# Side-chain replacements in a minibinder against Diphthamide biosynthesis protein 4

The target was Diphthamide biosynthesis protein 4 from Echinacea, possibly a single domain of it.

Target sequence: MQPAPDEDLYTILESSSSASYQELKANYRKLILKYHPDKLNEEERDVSSFEFQRLDQAWKILSNPGLRHQYDTQQRADQLTSALVHDEIELHEMTWHQDDLTYIYPCRCGGDYTLSRNHASGSRTVNCSNCSLYINVSVEQQPDKSTQNDMTKR

Starting binder: NPHLSKKEREKLKKLRILTAQLRQIQEDEKRYIKNGKSHPRVLRRFPEDIKEYTEVIEFLAAQ

The predicted pose of the binder on its target:
Amino acid sequence: MQPAPDEDLYTILESSSSASYQELKANYRKLILKYHPDKLNEEERDVSSFEFQRLDQAWKILSNPGLRHQYDTQQRADQLTSALVHDEIELHEMTWHQDDLTYIYPCRCGGDYTLSRNHASGSRTVNCSNCSLYINVSVEQQPDKSTQNDMTKR
Amino acid sequence: NPHLSKKEREKLKKLRILTAQLRQIQEDEKRYIKNGKSHPRVLRRFPEDIKEYTEVIEFLAAQ
Repeated sequence: MQPAPDEDLYTILESSSSASYQELKANYRKLILKYHPDKLNEEERDVSSFEFQRLDQAWKILSNPGLRHQYDTQQRADQLTSALVHDEIELHEMTWHQDDLTYIYPCRCGGDYTLSRNHASGSRTVNCSNCSLYINVSVEQQPDKSTQNDMTKR
Repeated sequence: NPHLSKKEREKLKKLRILTAQLRQIQEDEKRYIKNGKSHPRVLRRFPEDIKEYTEVIEFLAAQ
């Protein structure tokens, strides 16, 4: 078995980096009840003390706006150095083109990111048509807006 | 320098990379305008990206 302990503080709190304070607090409270030493026998308390300390350390940073900002800025610096990701967007931020059945988002280089409707599911990586940049597109459930199936009266 | 820690060497490497990326964004802006392109979303993003990279670079340099 290969455990995958996450070093990212948001992952420790089972939360998104865009989570609100209230969302972070709710997740923290849920997790500390799971690992709280008062609910465990002595042997279980020794094993879980590392988990409890990890949760507490993540909460100490992410619950403080100044420390959270510093953490986020450091994480952003690391992201910007490691990949040529232009942006992370949601599908609704792309422009729908009915004629081609595609979603389009402009690249800063002058090219475009193009995502066909057939591939607009889940999380998708889309490369620029002109340069080496890419975007990550998050796809939420959408009604089928481009279909002509509402022509059932035909 | 053999007296720099691994952490300090990694910070300097990140600063070099981010500074080069900022210069590339600024060159992209000049080229975009020179080529007559005018998409409002792209034009708006250049100053936003330049600001973000500048802030991150300043943050790392202050560490």

All structures and changes in binding described here were computed from modelled complexes, and none was measured.

## 1. K14Q and Q21L

The binder replacements K14Q and Q21L together left predicted binding about the same. Lys14 had formed a salt bridge with target Asp78, whereas Gln14 hydrogen-bonded to target Gln74, Asp78, Thr81 and the Ala77 backbone. Leu21, lacking a polar group, lost Gln21's hydrogen bond to the target's Leu80 backbone. A gain may have offset a loss. The starting binder remained the reference, the best design so far.

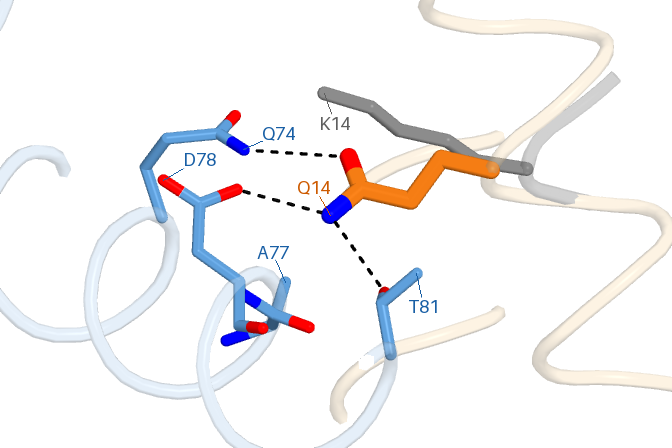
K14Q, with the old side chain in gray, the new one in orange, and target Gln74, Ala77, Asp78 and Thr81 in blue. In every panel, a dashed line is a polar contact in that particular model; only those that persist from model to model count as bonds in the text.

## 2. E10N

The predicted effect of E10N was neutral, and it was not kept. Neither Glu10 nor Asn10, in the binder's first helix, made lasting contact with the target, which probably explains why the charge was dispensable.

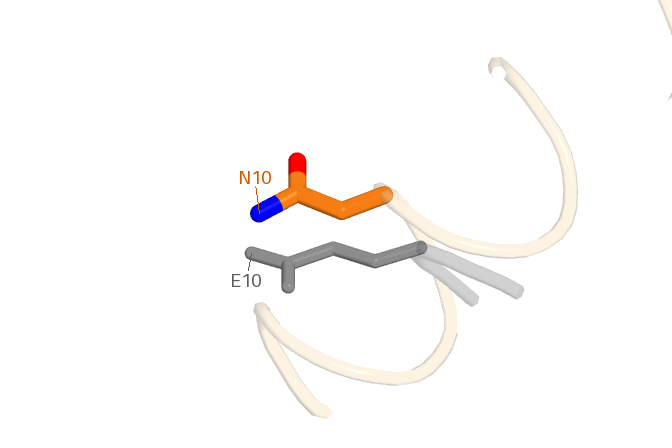
E10N, with no target residue near enough to draw.

## 3. Y53H

Y53H came out level with the reference in the prediction and was set aside. In the binder's second helix, His53 rested against target Leu80 as Tyr53 had, suggesting that a smaller ring could do the same job.

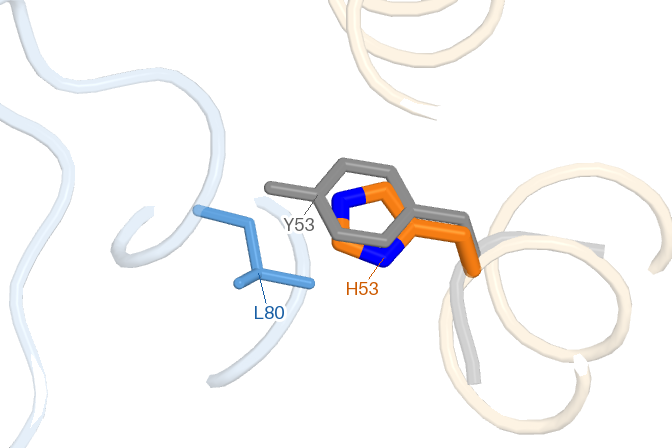
Y53H beside target Leu80.

## 4. P47A

The P47A design was predicted to bind far worse. Neither residue at this second-helix position touched the target steadily, yet the binder shifted, and its Gln21, Ile25 and Tyr32 lost contacts with target Leu80, Arg108 and Gly110, respectively. Proline constrains the backbone, so Pro47 may have shaped the helix in a way that positioned distant side chains.

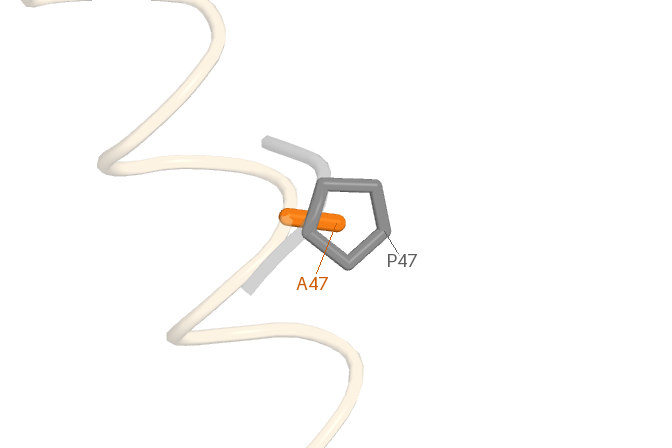
P47A, with the old binder laid onto the new pose and no target residue within drawing range.

## 5. R45L

R45L was predicted to diminish binding. Arg45, in the second helix, had formed a salt bridge with target Asp87 and a hydrogen bond with target Tyr105. Leucine could supply neither and found no steady partner, a likely reason for the decline.

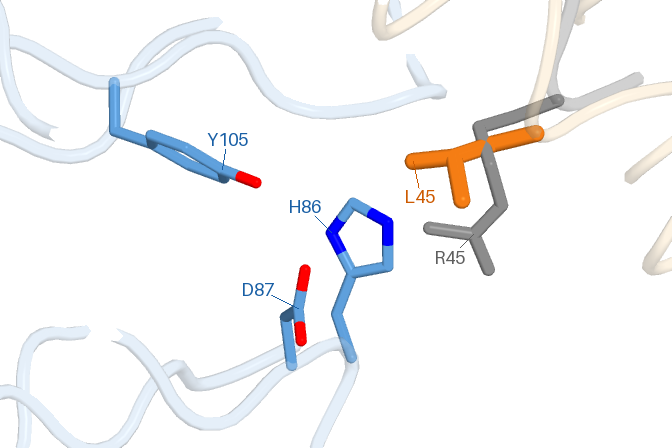
R45L near target His86, Asp87 and Tyr105.

## 6. F46Y

With F46Y, the design came out behind in the prediction. Phe46, in the second helix, had lain against target Arg108, but Tyr46 held no stable contact, and binder Tyr32 parted from target Gly110. The added hydroxyl may have been hard to accommodate where the plain ring sat.

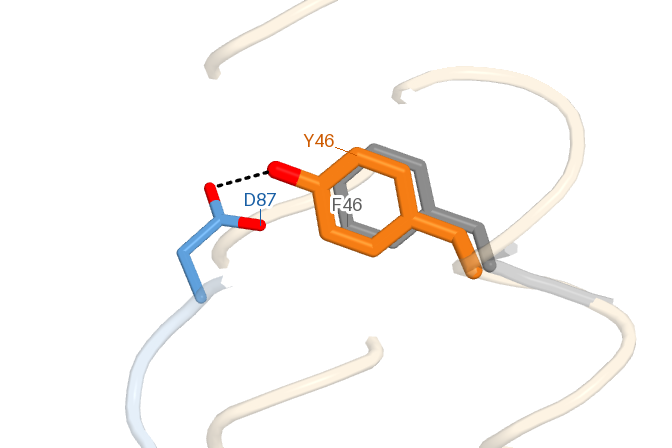
F46Y near target Asp87, with the old binder laid onto the new pose.

## 7. V42Q and F59H

Combining V42Q and F59H had a strongly negative predicted effect. In the second helix, Val42 had touched target Pro106, and Phe59 had covered target Gln70, Thr73 and Gln74. The new design could not be placed reliably on the target. Making both hydrophobic positions more polar may have weakened their packing, but the separate effects were unknown.

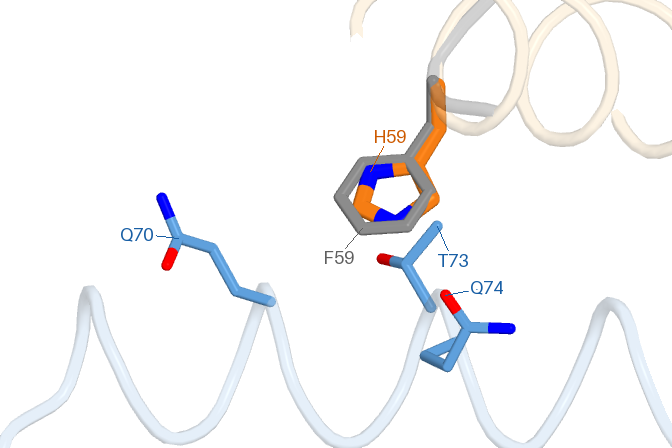
F59H by target Gln70, Thr73 and Gln74, with the variant laid onto the earlier pose.

## 8. L18K

L18K scored far below the reference in predicted binding. Leu18, in the first helix, had nestled against target Leu80 and Thr81, and with lysine there no dependable binding arrangement emerged. A charged side chain probably suited this largely nonpolar contact poorly.

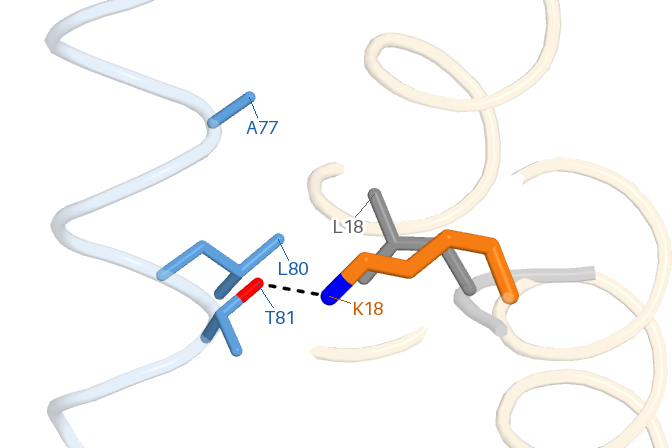
L18K with target Ala77, Leu80 and Thr81.

## 9. Q21V and F59V

The design carrying Q21V and F59V was predicted to bind worse. Val21 gave up the hydrogen bond to the target's Leu80 backbone and only grazed target Arg108. Val59 reached target Thr73 but no longer Gln70 or Gln74. The binder also moved, separating its Tyr32 and Lys37 from target Gly110. Either shortened side chain, or both, could have been responsible.

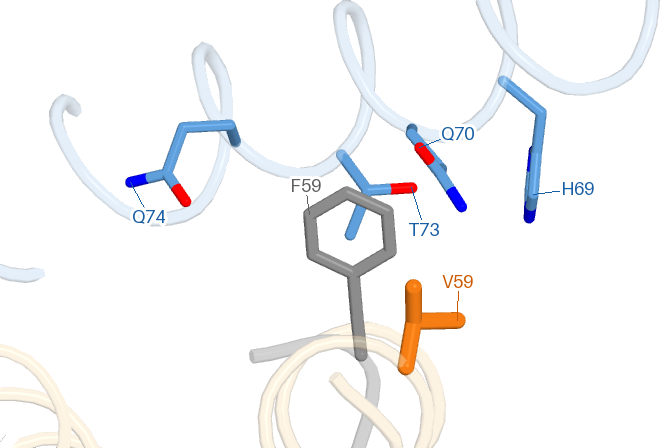
F59V beside target His69, Gln70, Thr73 and Gln74.

## 10. I17Y and V42W

Together, I17Y and V42W came out far behind in the prediction. Tyr17, in the first helix, preserved Ile17's contact with target Thr81. Trp42 kept Val42's contact with target Pro106, hydrogen-bonded to its backbone and reached target Cys107 and Arg108, while binder Gln21 lost its bond to target Leu80. These contacts did not readily explain so large a drop, though the extra bulk may have strained the fit.

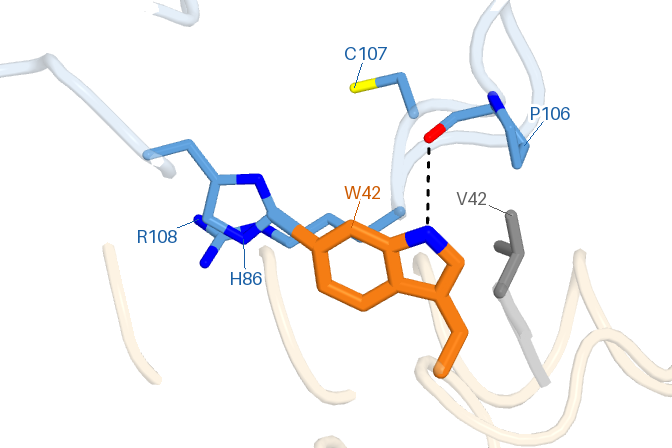
V42W among target His86, Pro106, Cys107 and Arg108.

## 11. K14N and F46E

Pairing K14N with F46E was predicted to diminish binding greatly, so the starting binder was still the reference. Lys14 had paired with target Asp78 and Phe46 had leaned on target Arg108, but the new placement was too uncertain to reveal contacts. Glutamate might seem a natural partner for arginine, yet it removed a broad packing surface. Its effect could not be separated from that of Asn14.

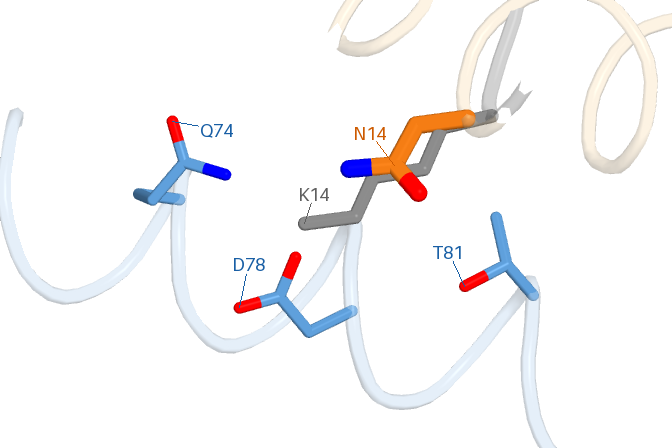
K14N near target Gln74, Asp78 and Thr81, with the variant laid onto the earlier pose.

## 12. K14Q and F59W

The design with K14Q and F59W was predicted to bind better and became the reference. Gln14 again exchanged a salt bridge for hydrogen bonds to target Gln74, Asp78, Thr81 and the Ala77 backbone. Trp59 laid a larger ring on Phe59's partners, target Gln70, Thr73 and Gln74, and binder Arg45 gained a hydrogen bond to the target's His86 backbone. Neither replacement was tried alone, so the credit belonged to the pair.

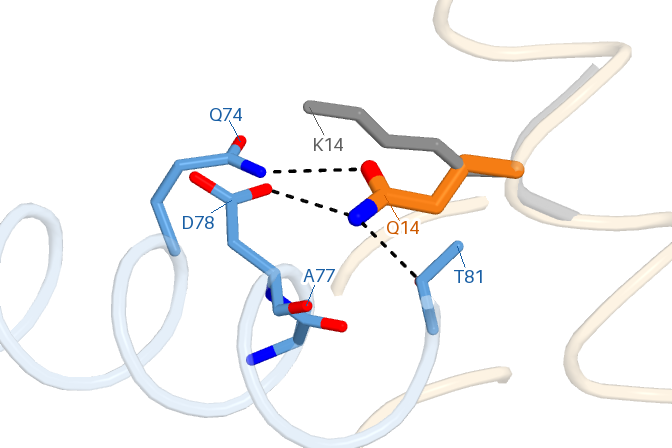
K14Q facing target Gln74, Ala77, Asp78 and Thr81.

## 13. K51A

K51A made little difference to predicted binding and was not carried forward. Neither side chain at this second-helix position engaged the target consistently. Elsewhere, binder Arg41 gained contacts with target Glu88 and Ile89, while binder Val42 left target Pro106.

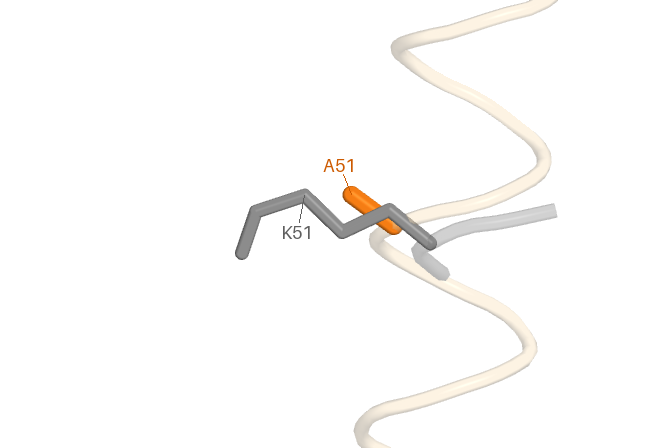
K51A, with no target residue close enough to show.

## 14. Q14H

For Q14H, the predicted effect was negative. His14 still touched target Thr81 but lost Gln14's whole hydrogen-bond network. A flexible amide, able to donate and accept hydrogen bonds, apparently matched this stretch of target helix better than a rigid ring.

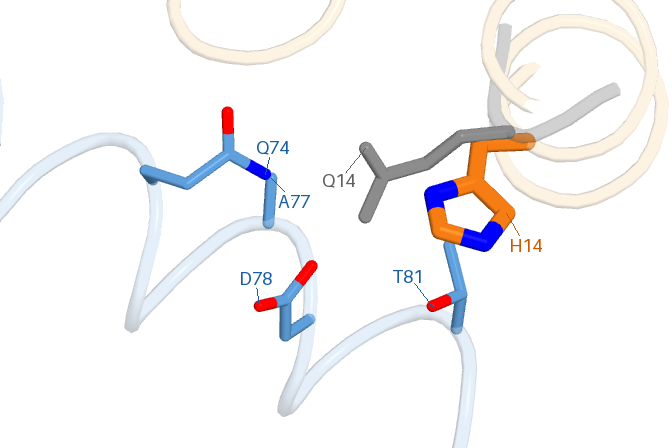
Q14H alongside target Gln74, Ala77, Asp78 and Thr81.

## 15. Q21K

Q21K was predicted to boost binding and joined the reference. Gln21 had hydrogen-bonded to the backbone of target Leu80, and Lys21 extended this to the backbones of Thr81 and Ala83. Carbonyl oxygens are exposed where a helix ends, so lysine's positive tip plausibly capped the target helix. Binder Arg41 also gained contacts with target Glu88 and Ile89, as did binder Val42 with target Tyr105.

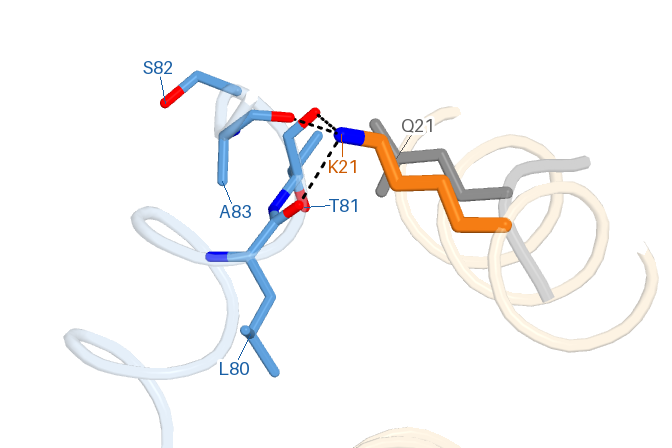
Q21K next to target Leu80, Thr81, Ser82 and Ala83.

## 16. R45K

R45K came out ahead in the prediction and was carried forward. Arg45 had made a salt bridge with target Asp87 and a hydrogen bond to the target's His86 backbone, whereas Lys45 simply rested against Asp87. Binder Arg41 gained packing against target Glu93. Unlike leucine, lysine preserved a positive charge near Asp87, which may have mattered, but the contacts did not clearly explain its advantage over arginine.

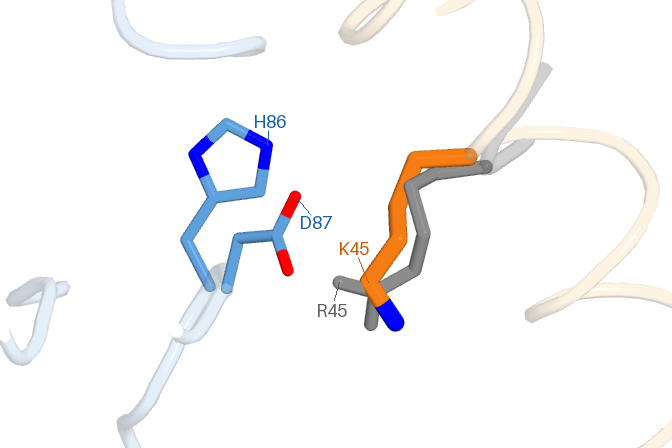
R45K beside target His86 and Asp87.

## 17. D28Q

Predicted binding held roughly steady with D28Q, leaving the reference unchanged. Asp28, in the first helix, had formed a salt bridge with target Arg108. Gln28 hydrogen-bonded to that arginine and also touched target Cys109, perhaps compensating for the lost charge.

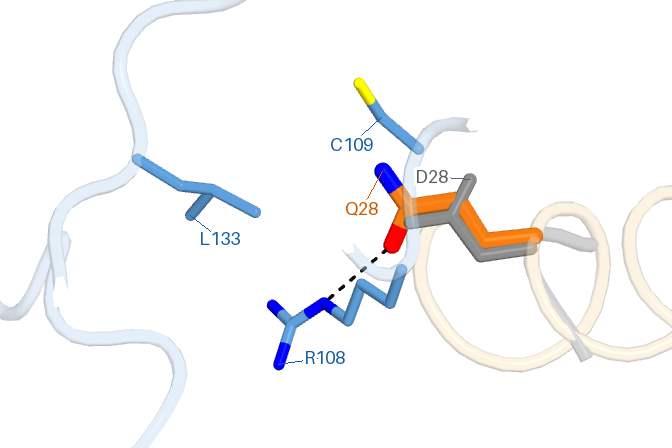
D28Q with target Arg108, Cys109 and Leu133.

## 18. L18F

In predicted binding, L18F scored far below the reference. Phe18 retained Leu18's contacts with target Leu80 and Thr81 and added Ala77, but binder Gln14 lost its hold on target Gln74 and Ala77. The ring probably crowded this neighbour one helical turn away. Taken with L18K, this suggested that both size and nonpolar character mattered here.

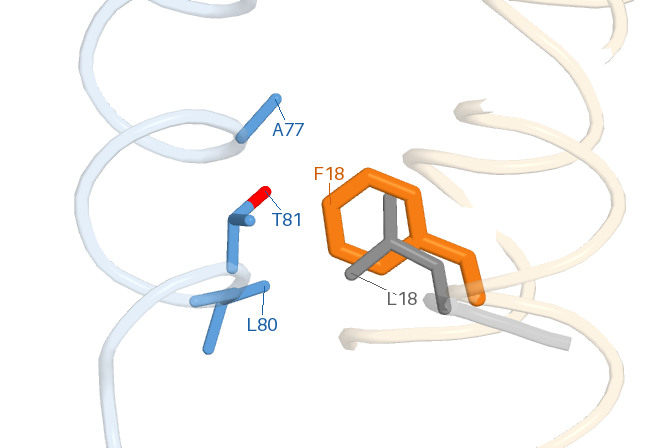
L18F against target Ala77, Leu80 and Thr81.

## 19. R41F

The R41F design was predicted to bind much worse. Arg41, in the second helix, had formed salt bridges with target Asp87 and Glu93, hydrogen-bonded to the Glu88 backbone and lain against Ile89 and Tyr105. Phe41 kept only the contact with target Tyr105, which binder His39 and Val42 both lost. An uncharged ring was presumably a poor match for this acidic patch.

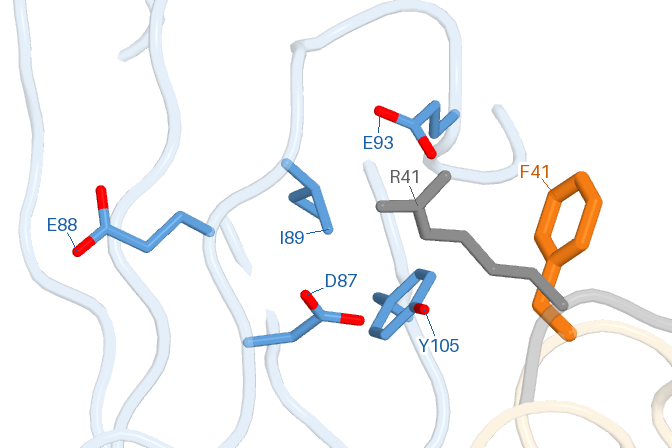
R41F among target Asp87, Glu88, Ile89, Glu93 and Tyr105.

## The final design and what the predictions favored

The best design overall was design 16, which carried K14Q, Q21K, R45K and F59W. It was predicted to bind far better than the starting binder, with a confidently modelled interface.

Final binder: NPHLSKKEREKLKQLRILTAKLRQIQEDEKRYIKNGKSHPRVLRKFPEDIKEYTEVIEWLAAQ

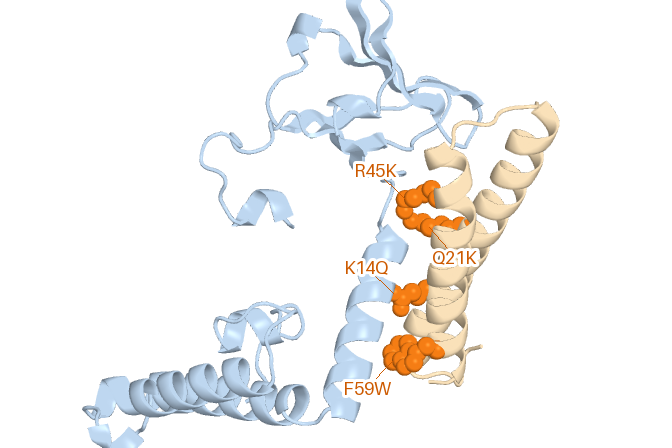
The final complex, with the target in pale blue, the binder in pale orange and side chains that differ from the start as orange spheres.

Along the target helix from Gln70 to Ser82, the predictions favored close packing flanked by hydrogen bonds. Binder position 18 suited a medium-sized hydrophobic residue, leucine, with Ile17, Tyr53 and Val56 adding packing and Glu52 pairing with target Arg76. Glutamine was preferred to histidine at binder position 14, and lysine to glutamine at 21, facing the helix end. A large aromatic residue at 59 appeared suitable, although that position was only changed alongside others.

On the target's strands and loops, the predictions favored positive binder residues near target Asp87 and Glu93: arginine at 41 and lysine at 45. Target Arg108 was surrounded by the binder's nonpolar Ile25, Val42 and Phe46 and acidic Asp28 and Asp49, with glutamine serving about equally at 28.

The predictions argued against a charged or bulky residue at binder position 18, hydrophobic replacements at 41 or 45, an added hydroxyl at 46, and the loss of Pro47, even though it made no steady contact. Both paired replacements involving Val42 also fared poorly. Added contacts alone were not enough, and larger side chains seemed best avoided wherever they disturbed existing hydrogen bonds.